The site on this fimbrial protein from Gammaproteobacteria posed a problem of mixed chemistry. It was made largely of loops rich in threonine, whose side chain offers both a hydroxyl and a methyl group, with small hydrophobic residues and scattered charges among them. A binder had to cover the nonpolar parts without leaving polar groups buried and unpartnered. The binder here was a nanobody, numbered sequentially along its chain and not by an antibody scheme. All complexes were modeled, and every binding outcome was a prediction drawn from them, not a measurement.

Target sequence, possibly a single domain of the protein: MSFHGTLVAPPCTISNGKTIDVVFGNNLGVNKIDGNNYKQPVNYTVECEAGYSANSLAITVDTTVPTAFDGSAVNTDKTGLGIRILVEGQPVTFAQRRAVVNPASPPKIEAVPVQDPAVKLEVGAFEATMTLRADYM

Starting nanobody: QVQLQESGGGLVQAGGSLRLSCAASGNTSGISSFGWYRQAPGKEREFVAGIEGVYEAYADSVKGRFTISRDNAKNTVYLQMNSLKPEDTAVYYCAAFDKVSRRIYWGQGTQVTVSS

Structure prediction before any mutation:
Amino acid sequence: MSFHGTLVAPPCTISNGKTIDVVFGNNLGVNKIDGNNYKQPVNYTVECEAGYSANSLAITVDTTVPTAFDGSAVNTDKTGLGIRILVEGQPVTFAQRRAVVNPASPPKIEAVPVQDPAVKLEVGAFEATMTLRADYM
Amino acid sequence: QVQLQESGGGLVQAGGSLRLSCAASGNTSGISSFGWYRQAPGKEREFVAGIEGVYEAYADSVKGRFTISRDNAKNTVYLQMNSLKPEDTAVYYCAAFDKVSRRIYWGQGTQVTVSS
């Protein structure tokens, strides 16, 4: 009995597998966190193997638990503070595949702080994480 | 490296209940959160419920009907699904975030079918 098949390595990576840091700085005014102020780009790259030309490449923004007050925001370690993710200027749908037509010019991704209107934000530092994943349609 | 195995799916009548389980195995010490997503035929995967510590979040379409919970001793997350509707028919996927590797791991999915 002979084996037949093609082993397929992932043809593309995000930022060479490195963490992408987005820094909002130390001087965010609580009263100015409104889903528009302090918007930051998520600077990432897509690296594909030479000769890869599949029309099935997508990018997915993943989180296990979005915020309850904003379904396009990831949680932070500060109660009432979320980070909304925008893809091409629109709030993200987590786990939804977004086609990557040209890996050299991938979809624009931005991050912007948002707050739960029911919670008084406390001053202090915060951290949040989310995952960008190459996916194939 | 983390492996996730969903179970508890099946066929149920509208108005019925199911309990999904997702057991994590491998190097599970860094897992900080779990989520449930679902994908109906011809649709994209959508968020259903998630849990991190005592914090829980639910999609609007399932609030009041579904409850997420976890058993840390068993490295298992559950989704109790009550008052099921035909529109809940989907493959349900478990997700886990490992804070050490900074990766999300996905299960293979379990089919839930709700007949009218």

In the starting model, the nanobody's CDR1 and CDR3 met the target around Thr64, while CDR2 lay along the target's Val65 to Ala68. The framework took part too. Binder Tyr37 hydrogen bonded to the backbone of target Thr63 and rested on target Ala95, and binder Glu44 formed a salt bridge with target Arg97. Binder Phe47 covered target Pro66, and binder Trp106 lay against target Asp62. This design served as the first reference, the best design so far, on which variants were built and against which they were judged.

The first variant had asparagine in place of Ser33, a CDR1 residue that hydrogen bonded to target Thr64. Computed binding went down sharply. The model could not place the nanobody with confidence, so there were no new contacts to read. Asparagine can also form hydrogen bonds, but it is larger and holds its polar atoms farther out, which may not have suited a partner within serine's short reach.

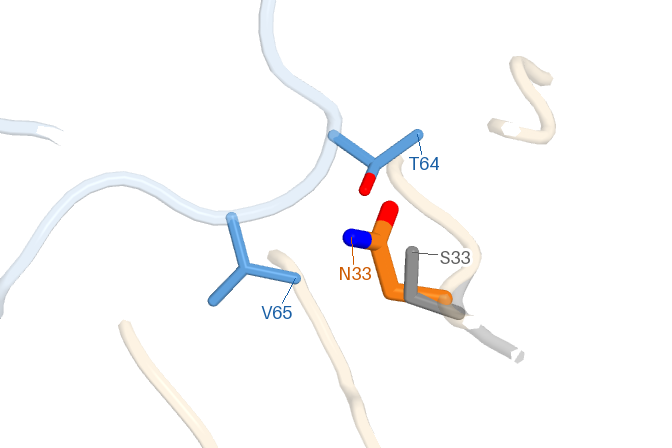
Asparagine in place of binder Ser33, laid onto the reference pose near target Thr64 and Val65, with the old side chain gray, the new one orange and target residues blue. These views use one predicted model apiece and draw its polar contacts as dashes; the text goes by what most predictions agree on, which may be fewer bonds.

The next variant put arginine in place of Gly35, also in CDR1, where the glycine only grazed target Thr64. It was predicted to bind far more weakly, and no reliable pose emerged. Glycine has no side chain, so its faint contact may have marked a spot where the two proteins came close with little room between them.

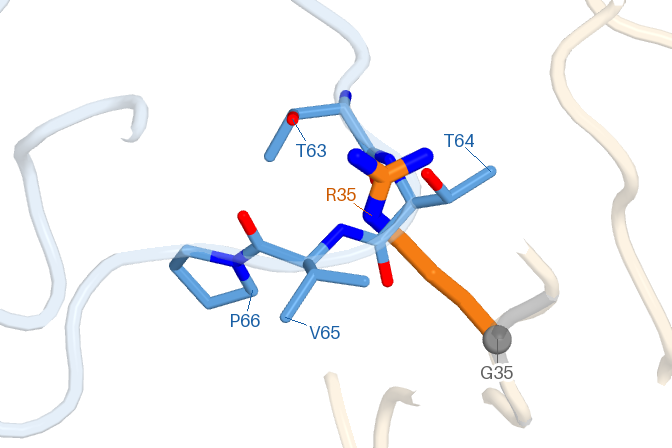
Arginine in place of binder Gly35, overlaid on the reference pose beside target Thr63, Thr64, Val65 and Pro66.

In CDR3, isoleucine was tried in place of Phe97, whose ring lay against target Thr64 and Thr129. The mutation was predicted to diminish binding. Isoleucine touched target Thr63 and Thr64 but no longer reached Thr129. Both side chains are hydrophobic, so the difference probably came from shape: the flat ring spanned a stretch that the shorter, branched chain could not.

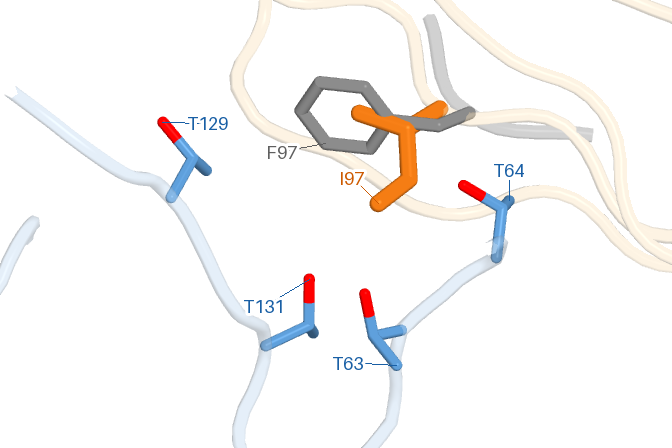
Isoleucine in place of binder Phe97, with target Thr63, Thr64, Thr129 and Thr131.

One variant combined proline in place of Ala57, leucine in place of Phe97 and glutamate in place of Ile104. In CDR2, Ala57 had brushed target Val65 and Pro66. In CDR3, Phe97 had covered target Thr64 and Thr129, and Ile104 had nestled against target Asp62, Thr63, Thr64 and Thr131. Computed binding fell steeply, leaving the complex without a dependable arrangement. Glutamate would have brought a negative charge near target Asp62, leucine removed the ring, and proline could have strained the backbone, but their effects could not be separated.

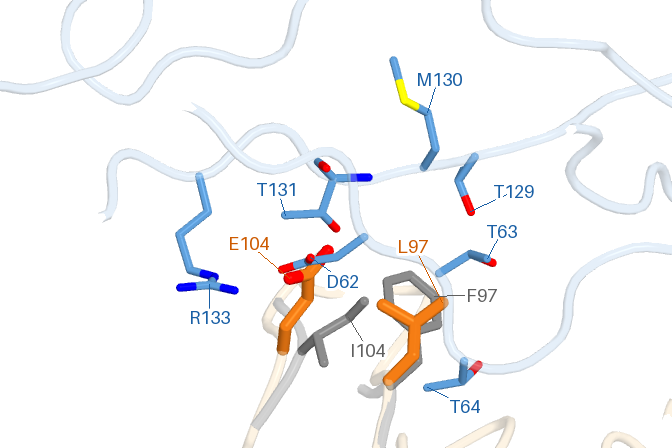
Glutamate in place of binder Ile104 and leucine in place of binder Phe97, superimposed on the reference pose near target Asp62, Thr63, Thr64, Thr129 and Thr131.

Tyrosine then went in place of the nanobody's Ala95, at the base of CDR3, where the alanine lightly touched target Thr64. The prediction was for much weaker binding, with the docking left uncertain. A phenol ring needs much more space than a methyl group, and it may have crowded either the target loop or the nanobody's own neighboring side chains.

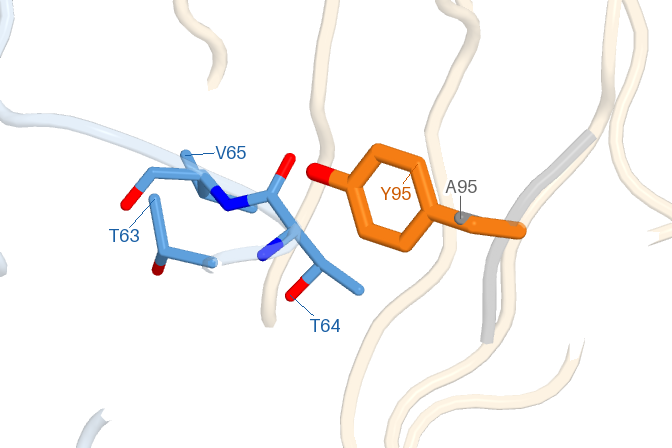
Tyrosine in place of binder Ala95, laid onto the reference pose beside target Thr63, Thr64 and Val65.

Another variant carried tyrosine in place of Ile104, the CDR3 residue seated on target Asp62, Thr63, Thr64 and Thr131. Computed binding went down. The tyrosine kept the threonine contacts and reached target Met130, but left Asp62. Elsewhere, binder Arg102 gained a salt bridge with target Asp21, while binder Glu44 lost its hydrogen bond to the backbone of target Arg97 and binder Phe97 came away from target Thr64. The rigid ring seemed to have shifted the fit, at a cost that the new salt bridge did not repay.

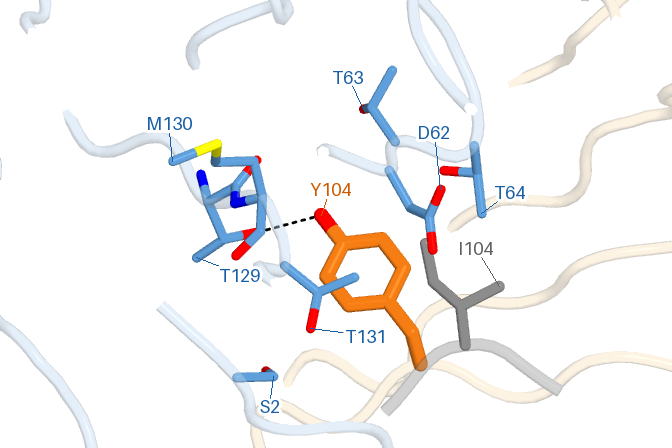
Tyrosine in place of binder Ile104, among target Asp62, Thr63, Thr64, Met130 and Thr131.

Next came threonine in place of Gly50, together with tryptophan in place of Phe97 and serine in place of Ile104. Gly50, in CDR2, had skimmed target Thr64 and Val65, while the two CDR3 residues had covered the patch formed by target Asp62, Thr63, Thr64, Thr129 and Thr131. The set was predicted to diminish binding greatly, and the model settled on no clear complex. Added bulk at positions 50 and 97 or lost hydrophobic surface at 104 could each have contributed.

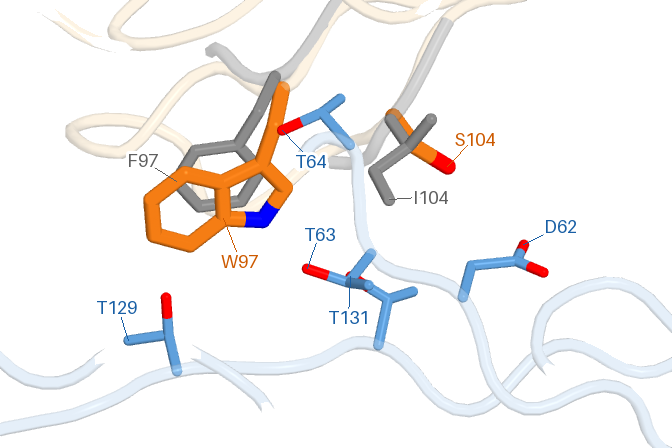
Tryptophan in place of binder Phe97 and serine in place of binder Ile104, overlaid on the reference pose with target Asp62, Thr63, Thr64, Thr129 and Thr131.

Back in CDR1, glutamine was put in place of Phe34, which had only marginal contact with target Thr64 and Val65. Computed binding stayed about level, and the reference was retained. Glutamine still grazed Thr64, and binder Tyr55 picked up a contact with target Thr67. This position in a nanobody usually points into the core of the fold, which could explain why the interface seemed indifferent to so large a chemical change.

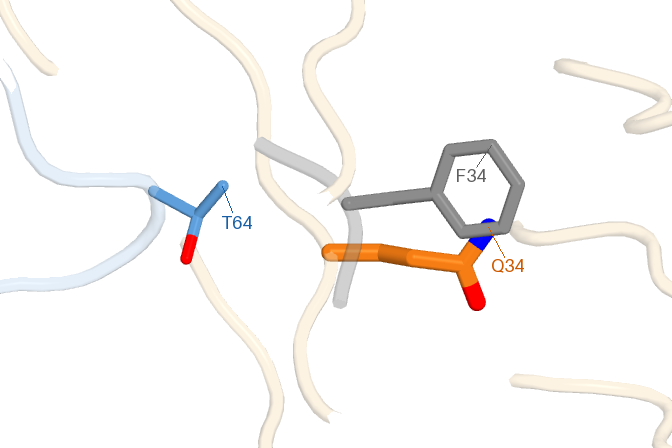
Glutamine in place of binder Phe34, near target Thr64.

The neighboring position received tyrosine in place of Gly35, the residue just in reach of target Thr64. This variant was predicted to bind much more weakly and yielded no trustworthy pose. A neutral ring fared like the charged arginine, suggesting that size mattered here more than charge.

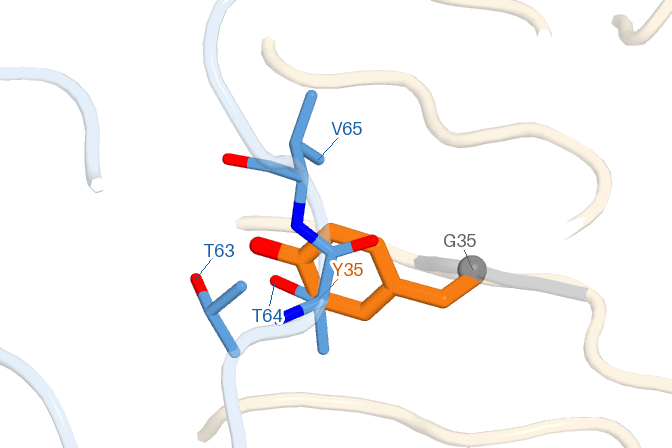
Tyrosine in place of binder Gly35, superimposed on the reference pose by target Thr63, Thr64 and Val65.

Histidine was then tested in place of Ser33, the hydrogen-bond partner of target Thr64. Computed binding dropped a long way, and the nanobody's position on the target became uncertain. Like asparagine, histidine offered polar atoms on a larger frame. Together the two results implied that the position needed serine's compactness as well as its ability to hydrogen bond.

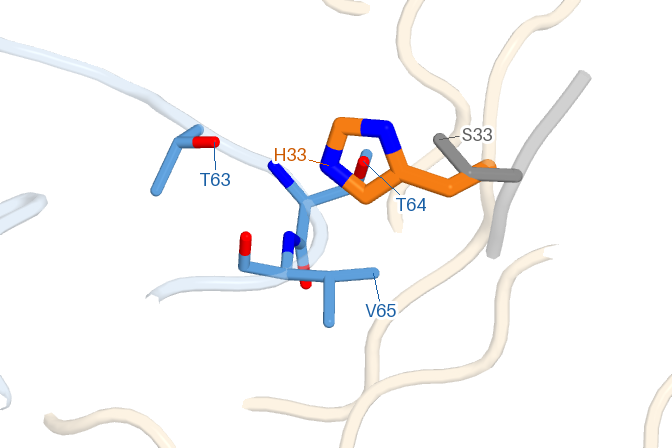
Histidine in place of binder Ser33, laid onto the reference pose near target Thr63, Thr64 and Val65.

In CDR2, a variant had glutamine in place of Glu52, which made only glancing contact with target Val65. It was predicted to bind more tightly and became the new reference. Glutamine lightly touched target Val65 and Asn75, and binder Tyr55 gained a contact with target Thr67. That same Tyr55 contact had appeared with Gln34 to no benefit, so the contacts explained little. Possibly a neutral amide was easier to shield from water beside a valine than a carboxylate of similar size.

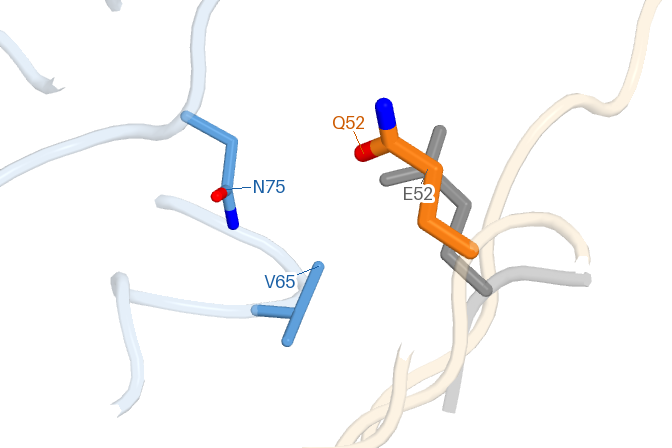
Glutamine in place of binder Glu52, with target Val65 and Asn75.

On this background came glutamate in place of Gly35, arginine in place of Tyr55 and leucine in place of Phe97. Gly35 had grazed target Thr64, and Phe97 had rested on target Thr64 and Thr129. Tyr55, in CDR2, had lain across target Val65, Thr67, Ala68 and Asn75 while hydrogen bonding to the Ala68 backbone. Computed binding went down heavily, with no convincing pose. Other single mutations at positions 35 and 97 had already lowered predicted binding, so the result said little about Tyr55 itself.

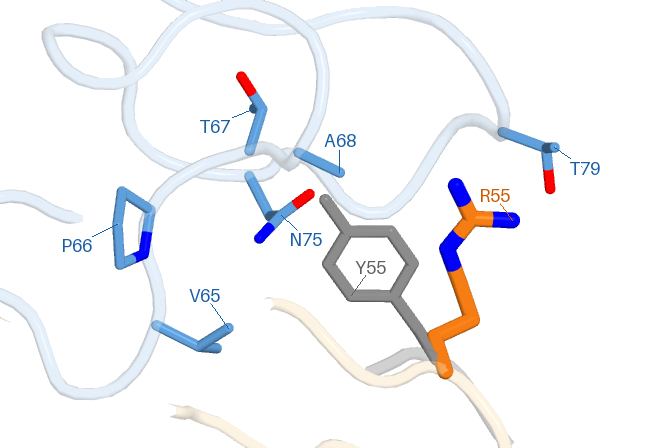
Arginine in place of binder Tyr55, overlaid on the reference pose along target Val65, Pro66, Thr67, Ala68 and Asn75.

Valine was introduced in place of Ala57, a CDR2 residue that in the current reference sat against target Ala68. The mutation was predicted to boost binding, and this variant took over as the reference, keeping Gln52. Valine touched target Val65 as well as Ala68, although binder Tyr55 gave up its packing against target Thr67 and Ala68. The extra methyl groups probably filled space along a nonpolar stretch of the loop well enough to outweigh that loss.

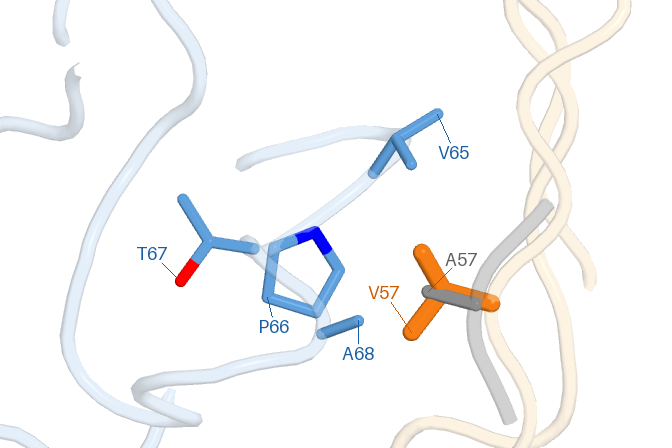
Valine in place of binder Ala57, beside target Val65, Pro66, Thr67 and Ala68.

A further variant had asparagine in place of Gly35, at the edge of contact with target Thr64. Much weaker binding was predicted, and the model found no credible placement. Even this modest, neutral side chain behaved like arginine and tyrosine, which supported the inference that there was very little room at this position.

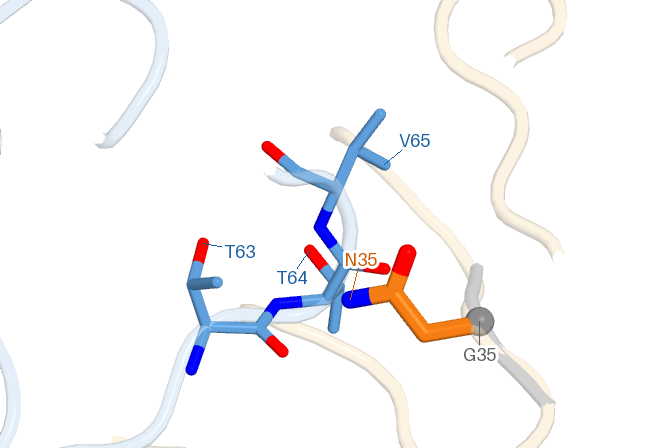
Asparagine in place of binder Gly35, superimposed on the reference pose near target Thr63, Thr64 and Val65.

Within CDR3, a variant joined valine in place of Ser101, leucine in place of Arg103 and methionine in place of Ile104. Ser101 and Arg103 had no persistent contact with the target, whereas Ile104 lay on target Asp62, Thr63, Thr64 and Thr131. Computed binding went up, and all three mutations passed into the reference. Methionine touched the same residues as isoleucine, and Val101 and Leu103 still made no lasting contact, so the contacts did not account for the gain. A flexible methionine may have fitted the threonines more closely, or the other mutations may have altered the loop's shape, but none could be credited alone.

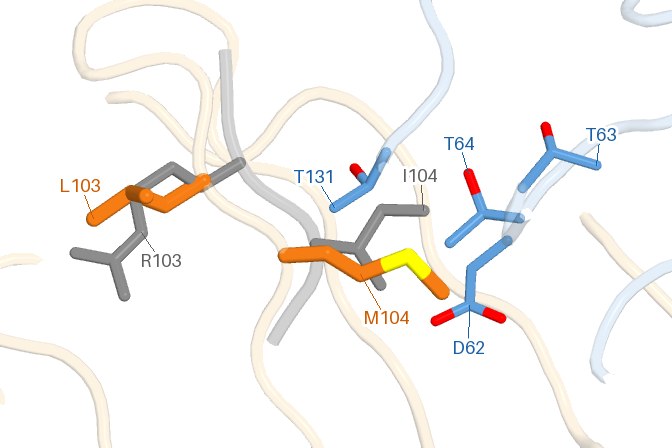
Methionine in place of binder Ile104 and leucine in place of binder Arg103, with target Asp62, Thr63, Thr64 and Thr131.

That variant was the best overall. It carried Gln52, Val57, Val101, Leu103 and Met104, had a confidently modeled interface, and was predicted to bind far more tightly than the starting nanobody.

Final nanobody: QVQLQESGGGLVQAGGSLRLSCAASGNTSGISSFGWYRQAPGKEREFVAGIQGVYEVYADSVKGRFTISRDNAKNTVYLQMNSLKPEDTAVYYCAAFDKVVRLMYWGQGTQVTVSS

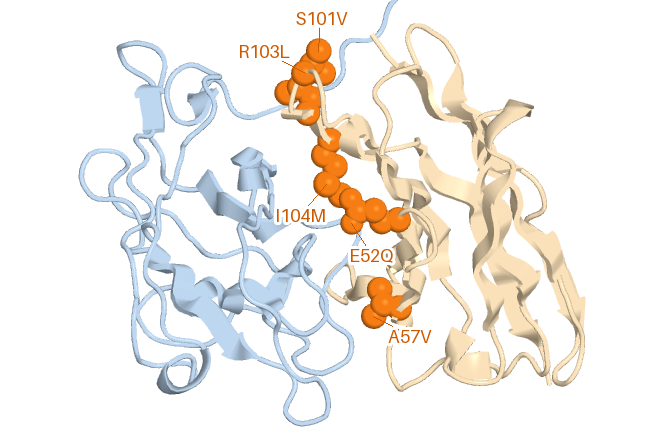
The whole final complex, with the target pale blue, the binder pale orange and side chains that differ from the start shown as orange spheres.

Taken together, the predictions favored a close fit around target Thr64, with serine at binder position 33 to hydrogen bond to it, glycine at 35 and a small residue such as alanine at 95. On the adjoining patch of target Asp62, Thr63, Thr129 and Thr131, they favored phenylalanine at binder position 97 and a nonaromatic hydrophobic chain at 104, either isoleucine or methionine, the latter tested only alongside Val101 and Leu103. Along target Val65 to Ala68, they preferred neutral glutamine at binder position 52 and valine at 57, next to a Tyr55 that hydrogen bonded to the backbone of target Pro66 and Ala68.

The final model also kept the framework contacts of binder Tyr37, Glu44, Phe47 and Trp106, and paired binder Arg102 with target Asp21. Binder Arg45 rested on target Ala95 but lay near the like charge of target Arg133. None of these binder residues was mutated, so their individual worth remained untested. The predictions argued against larger side chains at binder positions 33, 35 and 95, against trading the ring at 97 for a branched chain, against tyrosine at 104, and against keeping the negative charge at 52.